# Nanobody mutations against an HMA domain-containing protein

The target was an HMA domain-containing protein from unclassified Sulfurovum.

Target sequence, possibly a single domain of the protein: MIQKTVNKTAQGVDIHFTGSVDKTKIFTMVENCSHGKCDCMKEDTKRKIKEMHVEDLGDGEIKIVLTGDIEKQEINEAIQRSKVL

Starting nanobody (VHH) binder, numbered sequentially rather than by an antibody scheme: QVQLQESGGGLVQAGGSLRLSCAASGNTLDILVEGWYRQAPGKERELVASIGFSGGTDYADSVKGRFTISRDNAKNTVYLQMNSLKPEDTAVYYCAAAVRFPMGVPPDAEEQYQYWGQGTQVTVSS

Co-folded model of the target and the binder:
Amino acid sequence: MIQKTVNKTAQGVDIHFTGSVDKTKIFTMVENCSHGKCDCMKEDTKRKIKEMHVEDLGDGEIKIVLTGDIEKQEINEAIQRSKVL
Amino acid sequence: QVQLQESGGGLVQAGGSLRLSCAASGNTLDILVEGWYRQAPGKERELVASIGFSGGTDYADSVKGRFTISRDNAKNTVYLQMNSLKPEDTAVYYCAAAVRFPMGVPPDAEEQYQYWGQGTQVTVSS
């Protein structure tokens, strides 16, 4: 089971994944999204993201870090729409 | 922090081959994309090839079919196999790594890469 927690940060939002996380899927999604190929986020949300990165925390924990003027709720909604995550 | 070290450059005759290596050390688990850039004297630095975490590759038009980028994850090393070398391939070749993606930046833009090696000279004689 993959658990997902979205947190507001000083610089934006992060998404914390635990459980049976597929690192390749997460890295591929981040790469595609940075090139405008995200299908789960609204265009307004994408426009507010300045940068993305992934932190591998070890032991099946991975964090996606989003920098920008974005809110926790719009990222939670994007995750709910995502069929990949 | 990521440190990158290039090797494998040198002098080669036109039509020859070289294999460049880029060894990465430090916090390498977060690397999203690795690439090779080159800069000829008096010219702007340009992307030659890139390889993403999933293995997807991209090449400059001038090198397609002659150069191949590959990665050995066990050694944290990226390779650039350069075949059918031409004098216009003469340049300093730089390895680069991206650990974060600025949004809206083209994939071949230098701003995408946060870590750079020192460069290795490739000289192709006619």

All structures and binding outcomes described here were computed, and none was measured in an experiment.

## Candidate 1: proline in place of Asp30

The first mutation put proline in place of Asp30 in the binder's CDR1, where the aspartate had hydrogen-bonded to the backbone of target Asp56. The candidate was predicted to bind better than the starting design, and the mutation was kept.

Pro30 lay against Phe27 on a target helix. Binder Leu29 gained contact with target His53 and Glu55, and binder Phe53 formed a backbone hydrogen bond with target Glu31. Both residues lost their contacts with target Lys23, and binder Met103 drew away from target Ser34. Proline restricts the backbone and offers a compact nonpolar ring, so it may have held CDR1 in a shape that suited this surface.

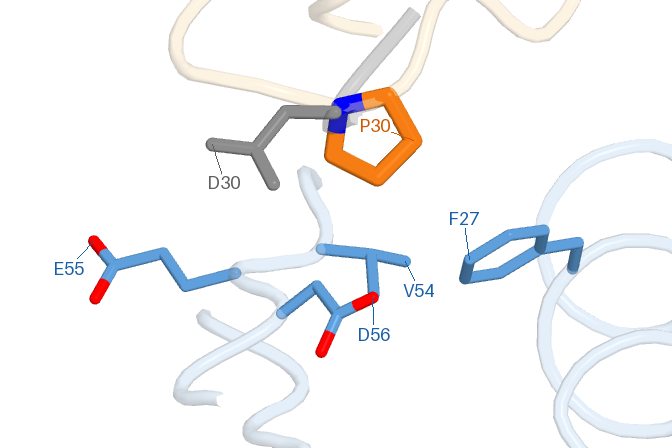
Proline in place of binder Asp30, near target Phe27, Val54, Glu55 and Asp56, with the old side chain in gray, the new one in orange and target residues in blue. Each close-up shows one of several predicted models, with close polar atoms joined by dashes; the text goes by what most predictions agree on, which may be fewer bonds.

## Candidate 2: leucine in place of Pro102

In CDR3, leucine was introduced in place of binder Pro102, which had only grazed Lys50 and Glu51 on a target strand. Predicted binding was stronger than for the best design so far, and Leu102 was carried forward.

Leu102 rested on target Glu51, while binder Arg100 stopped packing there. Binder Leu32, Ser54 and Phe101 gained contacts with target Val54, Glu31 and Met52, respectively, whereas binder Val33 left Glu31 and Phe53 left Thr24. With so many shifts, the benefit may have come from a resettling of the loops as much as from the leucine's own contact.

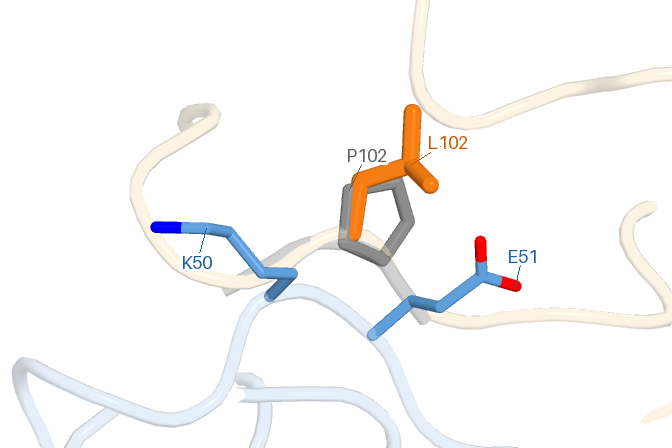
Leucine in place of binder Pro102, with target Lys50 and Glu51.

## Candidate 3: serine in place of Leu29 and leucine in place of Pro107

This candidate combined serine in place of Leu29 (CDR1) with leucine in place of Pro107 (CDR3). These binder residues had packed against target His53 and His35, respectively. It was expected to be a weaker binder than the best design so far, and neither mutation was retained.

Ser29 traded the His53 contact for a hydrogen bond to the backbone of target Val54, and Leu107 still touched His35. Lost surface coverage at position 29 or a looser CDR3 could each explain the result.

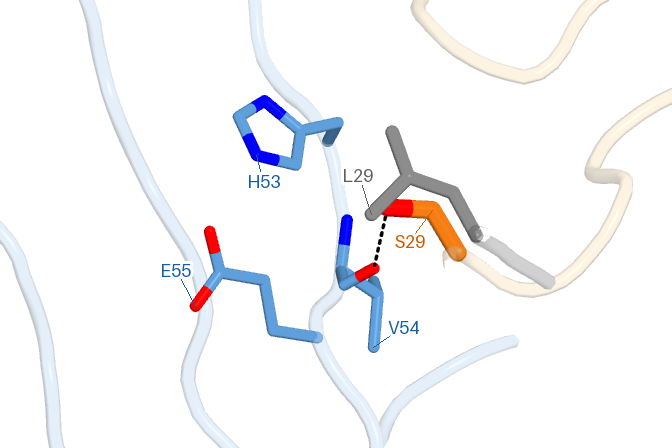
Serine in place of binder Leu29, with target His53, Val54 and Glu55.

## Candidate 4: threonine in place of Phe53

Binder Phe53 in CDR2 had leaned on target Phe27 and made a backbone hydrogen bond with target Glu31. With threonine in its place, predicted binding was essentially unchanged, and the best design so far stood.

Thr53 preserved both interactions, which suggested that this position did not need an aromatic ring.

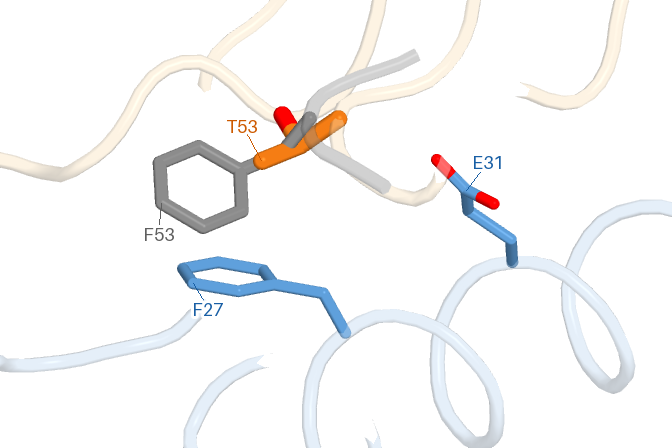
Threonine in place of binder Phe53, with target Phe27 and Glu31.

## Candidate 5: tyrosine in place of Phe53 and arginine in place of Gly56

Two CDR2 mutations came together: tyrosine in place of binder Phe53, which contacted target Phe27 and Glu31, and arginine in place of binder Gly56, which had no consistent contact. The pair was predicted to bind better, and this candidate became the best design so far.

Tyr53 kept the phenylalanine's interactions. Arg56 reached His35 on the target helix, although its positive charge lay close to that of target Lys37. The added reach might have helped, but the gain could not be assigned to either mutation alone.

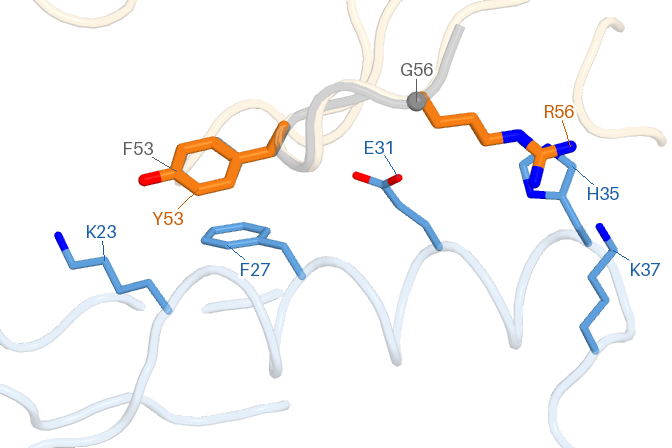
Tyrosine in place of binder Phe53 and arginine in place of Gly56, with target Lys23, Phe27, Glu31, His35 and Lys37.

## Candidate 6: lysine in place of Gly52 and threonine in place of Val99

The binder received lysine in place of Gly52 (CDR2) and threonine in place of Val99 (CDR3). The glycine had been in marginal contact with target Glu31, and the valine with target Met52 and His53. The result was expected to be a stronger binder than the best design so far, and both mutations were carried forward.

Lys52 lay along Glu31, while Thr99 only brushed His53. Binder Arg100 gained packing on target Glu51 and His53, and binder Leu29 on Glu55, but binder Phe101 and Leu102 lost packing on Met52 and Glu51, respectively. A long, positive side chain plausibly suited the acidic Glu31, though no salt bridge appeared and the threonine may also have contributed.

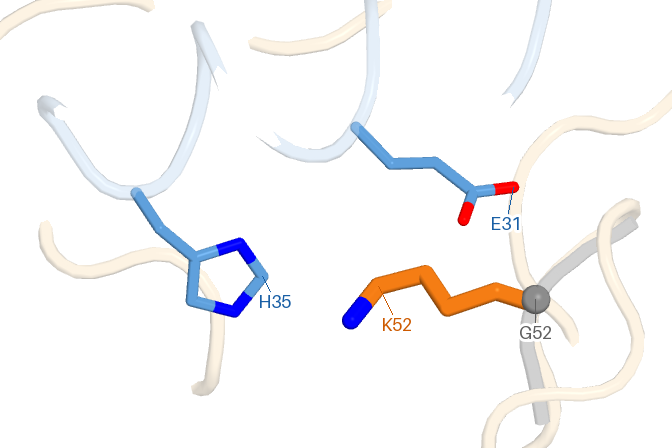
Lysine in place of binder Gly52, with target Glu31 and His35.

## Candidate 7: threonine in place of Val105

Threonine was tried in place of binder Val105, a CDR3 residue with no persistent target contact. The candidate was predicted to bind about as well as the best design so far and was not adopted.

Thr105 also stayed clear of the target, which probably explained the tolerance. The salt bridge between binder Arg100 and target Glu51 disappeared without an evident cost.

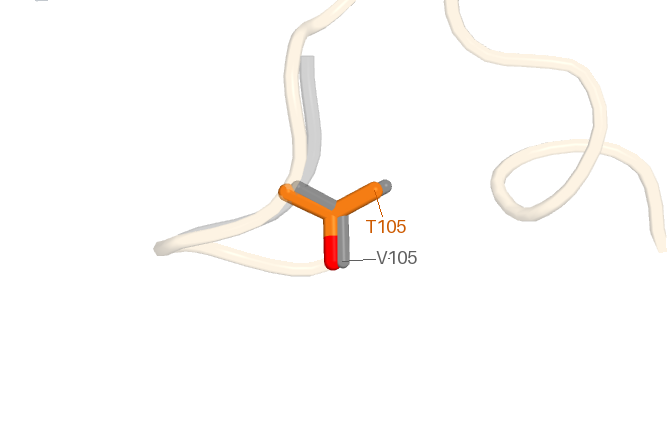
Threonine in place of binder Val105, with no target residue near enough to be drawn.

## Candidate 8: serine in place of Leu32 and aspartate in place of Thr99

Here the binder carried serine in place of Leu32 (CDR1) and aspartate in place of Thr99 (CDR3). The leucine had spanned target Phe27 and Val54, and the threonine had skimmed target His53. Predicted binding was weaker than for the best design so far, so both mutations were dropped.

Ser32 touched only Phe27, and binder Pro30 also lost contact with Val54, while binder Tyr53 picked up target Lys23 and Thr24. Asp99 remained at the fringe of His53. Uncovering a hydrophobic patch may have been costly, as may adding a negative charge near a strand bearing several acidic residues.

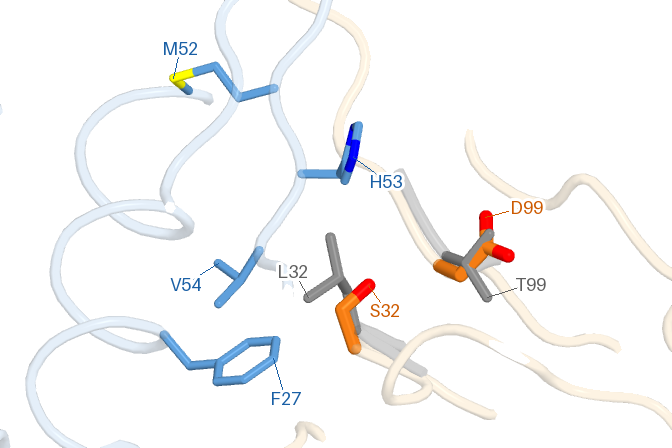
Serine in place of binder Leu32 and aspartate in place of Thr99, with target Phe27, Met52, His53 and Val54.

## Candidate 9: leucine in place of Phe101

Binder Phe101 in CDR3 had packed against Val30, Glu31 and Ser34 on the target helix, and its backbone had hydrogen-bonded to that of target Met52. With leucine in its place, the candidate was predicted to bind worse than the best design so far, and phenylalanine stayed.

Leu101 kept the backbone bond and the contacts with Val30 and Ser34 but no longer reached Glu31. The broad phenyl ring probably filled the space between helix and strand more completely.

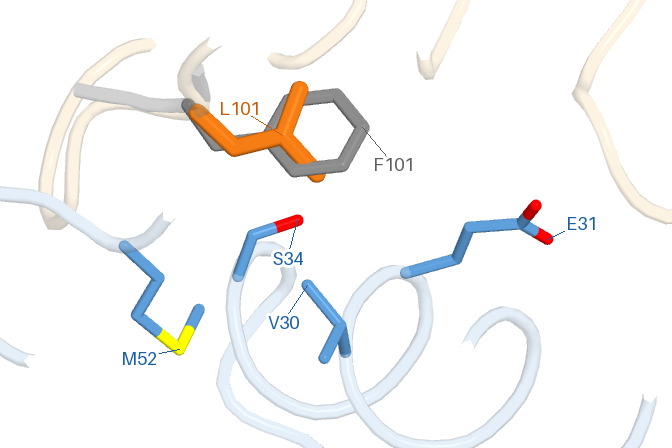
Leucine in place of binder Phe101, with target Val30, Glu31, Ser34 and Met52.

## Candidate 10: tyrosine in place of Leu32 and histidine in place of Phe101

Tyrosine in place of binder Leu32 was paired with histidine in place of binder Phe101. On the target, the leucine had covered Phe27 and Val54, and the phenylalanine had met Val30, Glu31, Ser34 and the Met52 backbone. This was expected to be a weaker binder than the best design so far and was set aside.

His101 retained only Ser34 and the backbone bond. Tyr32 left Val54, stayed on Phe27, took over Val30 and Glu31, and hydrogen-bonded to Ser34. Binder Tyr53 gained target Lys23, while binder Pro30 lost Val54 and Met103 lost Ser34. The tyrosine apparently could not make up for a smaller, more polar ring at position 101, although the two effects were not separated.

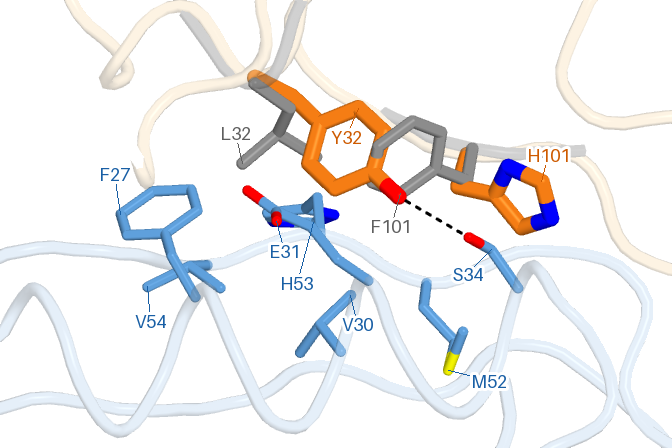
Histidine in place of binder Phe101 and tyrosine in place of Leu32, with target Phe27, Val30, Glu31, Ser34, Met52, His53 and Val54.

## Candidate 11: tyrosine in place of Leu29

The next mutation put tyrosine in place of binder Leu29, which had rested on target His53 and Glu55. Predicted binding stayed about level with the best design so far, and leucine was retained.

Tyr29 covered the same residues, although binder Pro30 slipped off target Val54. Either bulky side chain seemed able to lie across this part of the strand.

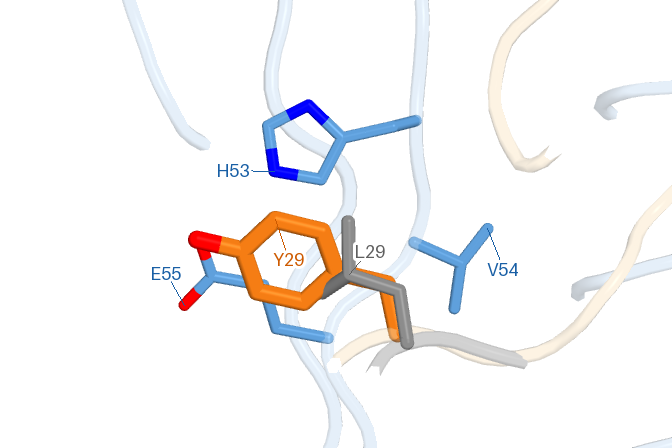
Tyrosine in place of binder Leu29, with target His53, Val54 and Glu55.

## Candidate 12: arginine in place of Leu102 and valine in place of Pro107

The binder's CDR3 received arginine in place of Leu102, by then only loosely touching target Lys50 and Glu51, and valine in place of Pro107, which sat against target His35. The candidate was predicted to bind worse than the best design so far and was not carried forward.

Arg102 packed on Glu51 and formed a salt bridge with it, and Val107 contacted target Ser34 as well as His35. Binder Leu29 lost target Glu55, and Met103 lost Ser34. The contacts did not clearly explain the outcome. Candidate 3 had also given up Pro107, so the proline may have supported the loop's shape.

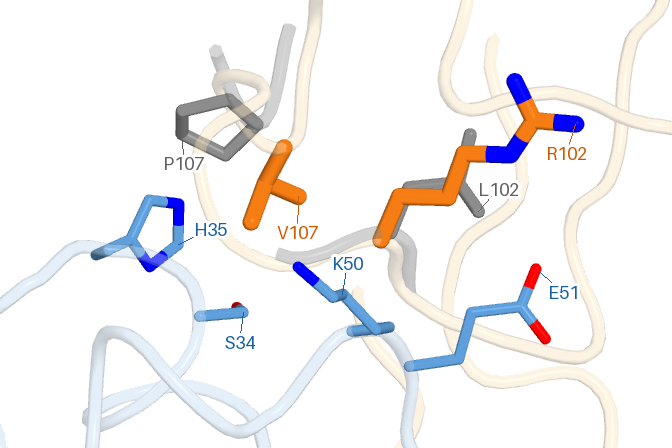
Valine in place of binder Pro107 and arginine in place of Leu102, with target Ser34, His35, Lys50 and Glu51.

## Candidate 13: leucine in place of Pro30

Leucine was placed at binder position 30, where proline had nestled against target Phe27 and Val54. Predicted binding was far weaker than for the best design so far, and Pro30 was kept.

Leu30 made only glancing contact with target Val54, Glu55 and Asp56. Binder Leu29 came away from target His53 and Glu55, and binder Leu32 from Val54. Because both neighbors loosened, the proline probably organized CDR1 in a way that hydrophobicity alone could not.

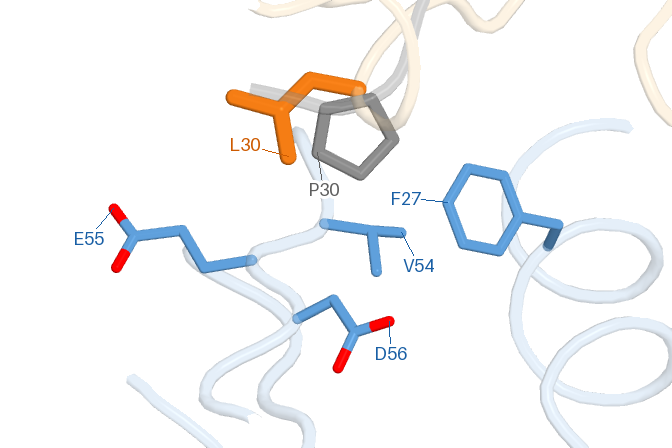
Leucine in place of binder Pro30, with target Phe27, Val54, Glu55 and Asp56.

## Candidate 14: leucine in place of Phe101 and phenylalanine in place of Leu102

Adjacent binder residues were exchanged, giving leucine in place of Phe101 and phenylalanine in place of Leu102. Phe101 had engaged target Val30, Glu31, Ser34 and the Met52 backbone, whereas Leu102 had just brushed target Lys50 and Glu51. The candidate was expected to be a much weaker binder than the best design so far and was discarded.

Leu101 held only Ser34 and the backbone bond, and Phe102 lay on Glu51. Binder Arg56 gained a salt bridge with target Glu31, but binder Tyr53 lost its backbone hydrogen bond there and Leu29 left target Glu55. The drop exceeded that for Leu101 alone, suggesting that moving the ring along the loop compounded the poor fit.

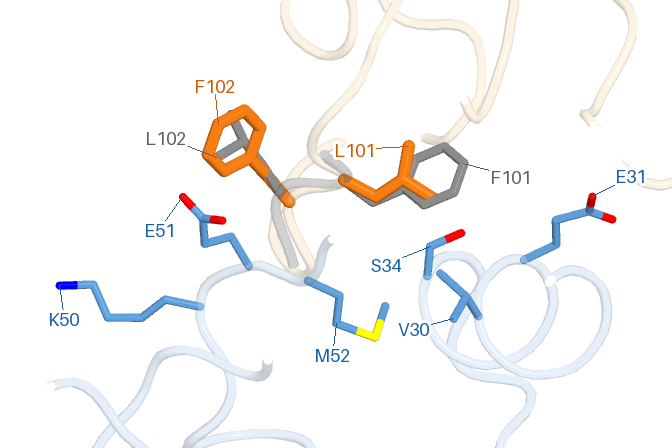
Leucine in place of binder Phe101 and phenylalanine in place of Leu102, with target Val30, Glu31, Ser34, Lys50, Glu51 and Met52.

## Candidate 15: tyrosine in place of Leu32 and proline in place of Leu102

This candidate had tyrosine in place of binder Leu32, which had contacted target Phe27 and Val54, and the original proline in place of binder Leu102, which had grazed target Lys50 and Glu51. It was predicted to bind comparably to the best design so far, which remained in place.

Tyr32 touched only Phe27, binder Pro30 lost Val54, and Pro102 stayed peripheral. Binder Tyr53 and Ser54 lost their backbone hydrogen bonds with target Glu31, but binder Lys52 formed a salt bridge with it and Tyr53 reached target Lys23 and Thr24. These gains and losses may have balanced. The result also pointed to His101 as the likelier liability in candidate 10.

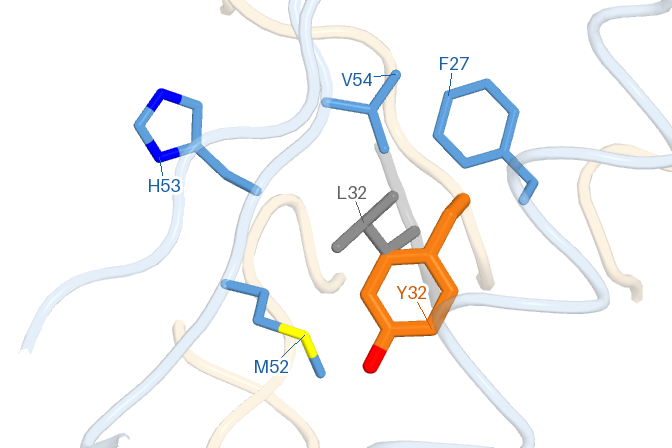
Tyrosine in place of binder Leu32, with target Phe27, Met52, His53 and Val54.

## Candidate 16: glutamine in place of Arg56

Glutamine was introduced in place of binder Arg56, which had lain against target His35. Predicted binding hardly differed from that of the best design so far, and arginine was retained.

Gln56 only skirted target Glu31, while binder Lys52 took up the His35 contact. That compensation may explain why the arginine was dispensable here.

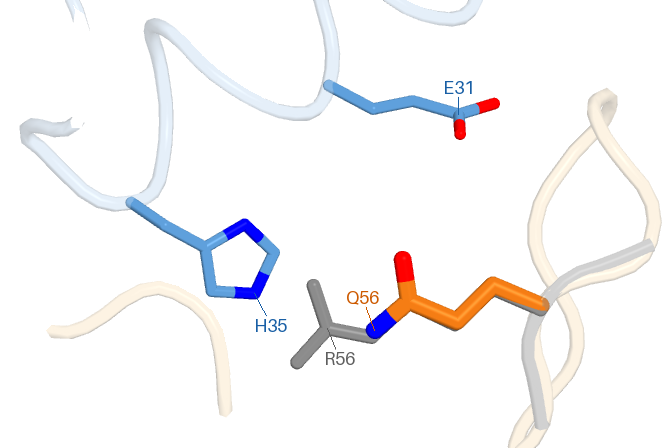
Glutamine in place of binder Arg56, with target Glu31 and His35.

## The final design and the target's preferences

Candidate 6 was the best design overall. It carried Pro30, Lys52, Tyr53, Arg56, Thr99 and Leu102, had a confidently modeled interface, and was predicted to bind far better than the starting design.

Final sequence: QVQLQESGGGLVQAGGSLRLSCAASGNTLPILVEGWYRQAPGKERELVASIKYSGRTDYADSVKGRFTISRDNAKNTVYLQMNSLKPEDTAVYYCAAATRFLMGVPPDAEEQYQYWGQGTQVTVSS

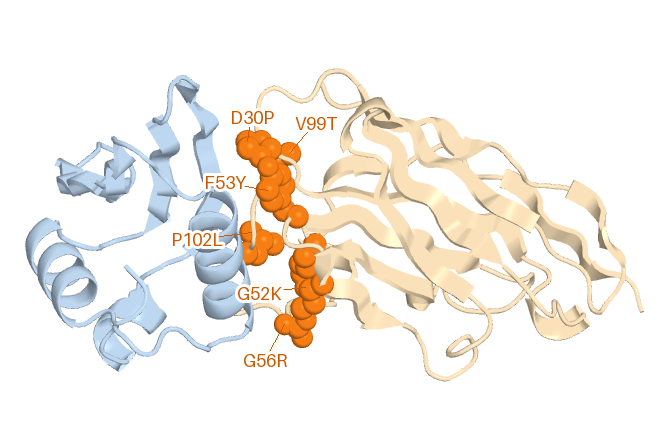
The final complex, with the target in pale blue, the binder in pale orange and side chains that differ from the start as orange spheres.

The predictions favored a binder that covered both the target helix from Phe27 to His35 and the strand from Lys50 to Asp56. The clearest preferences were for a rigid proline at binder position 30, against target Phe27 and Val54, and a large nonpolar ring at position 101, against target Val30, Glu31 and Ser34. The backbones of binder Phe101 and Met103 hydrogen-bonded to the target strand. Met103 also packed broadly, and Arg100 paired with target Glu51, but neither was mutated, so their side-chain requirements remained unknown.

Less firmly, the predictions favored bulky side chains at binder positions 29 and 32, lysine at 52 beside target Glu31, and proline at 107 beside target His35. Positions 53, 56 and 105 tolerated the polar replacements tried, and leucine at 102 helped early but was not clearly needed later. The predictions argued most directly against leucine at 30 or 101. Serine at 29 or 32, aspartate at 99, histidine at 101, arginine or phenylalanine at 102, and leucine or valine at 107 were disfavored only as members of pairs. A new hydrogen bond or salt bridge was not enough to improve predicted binding when packing was lost elsewhere.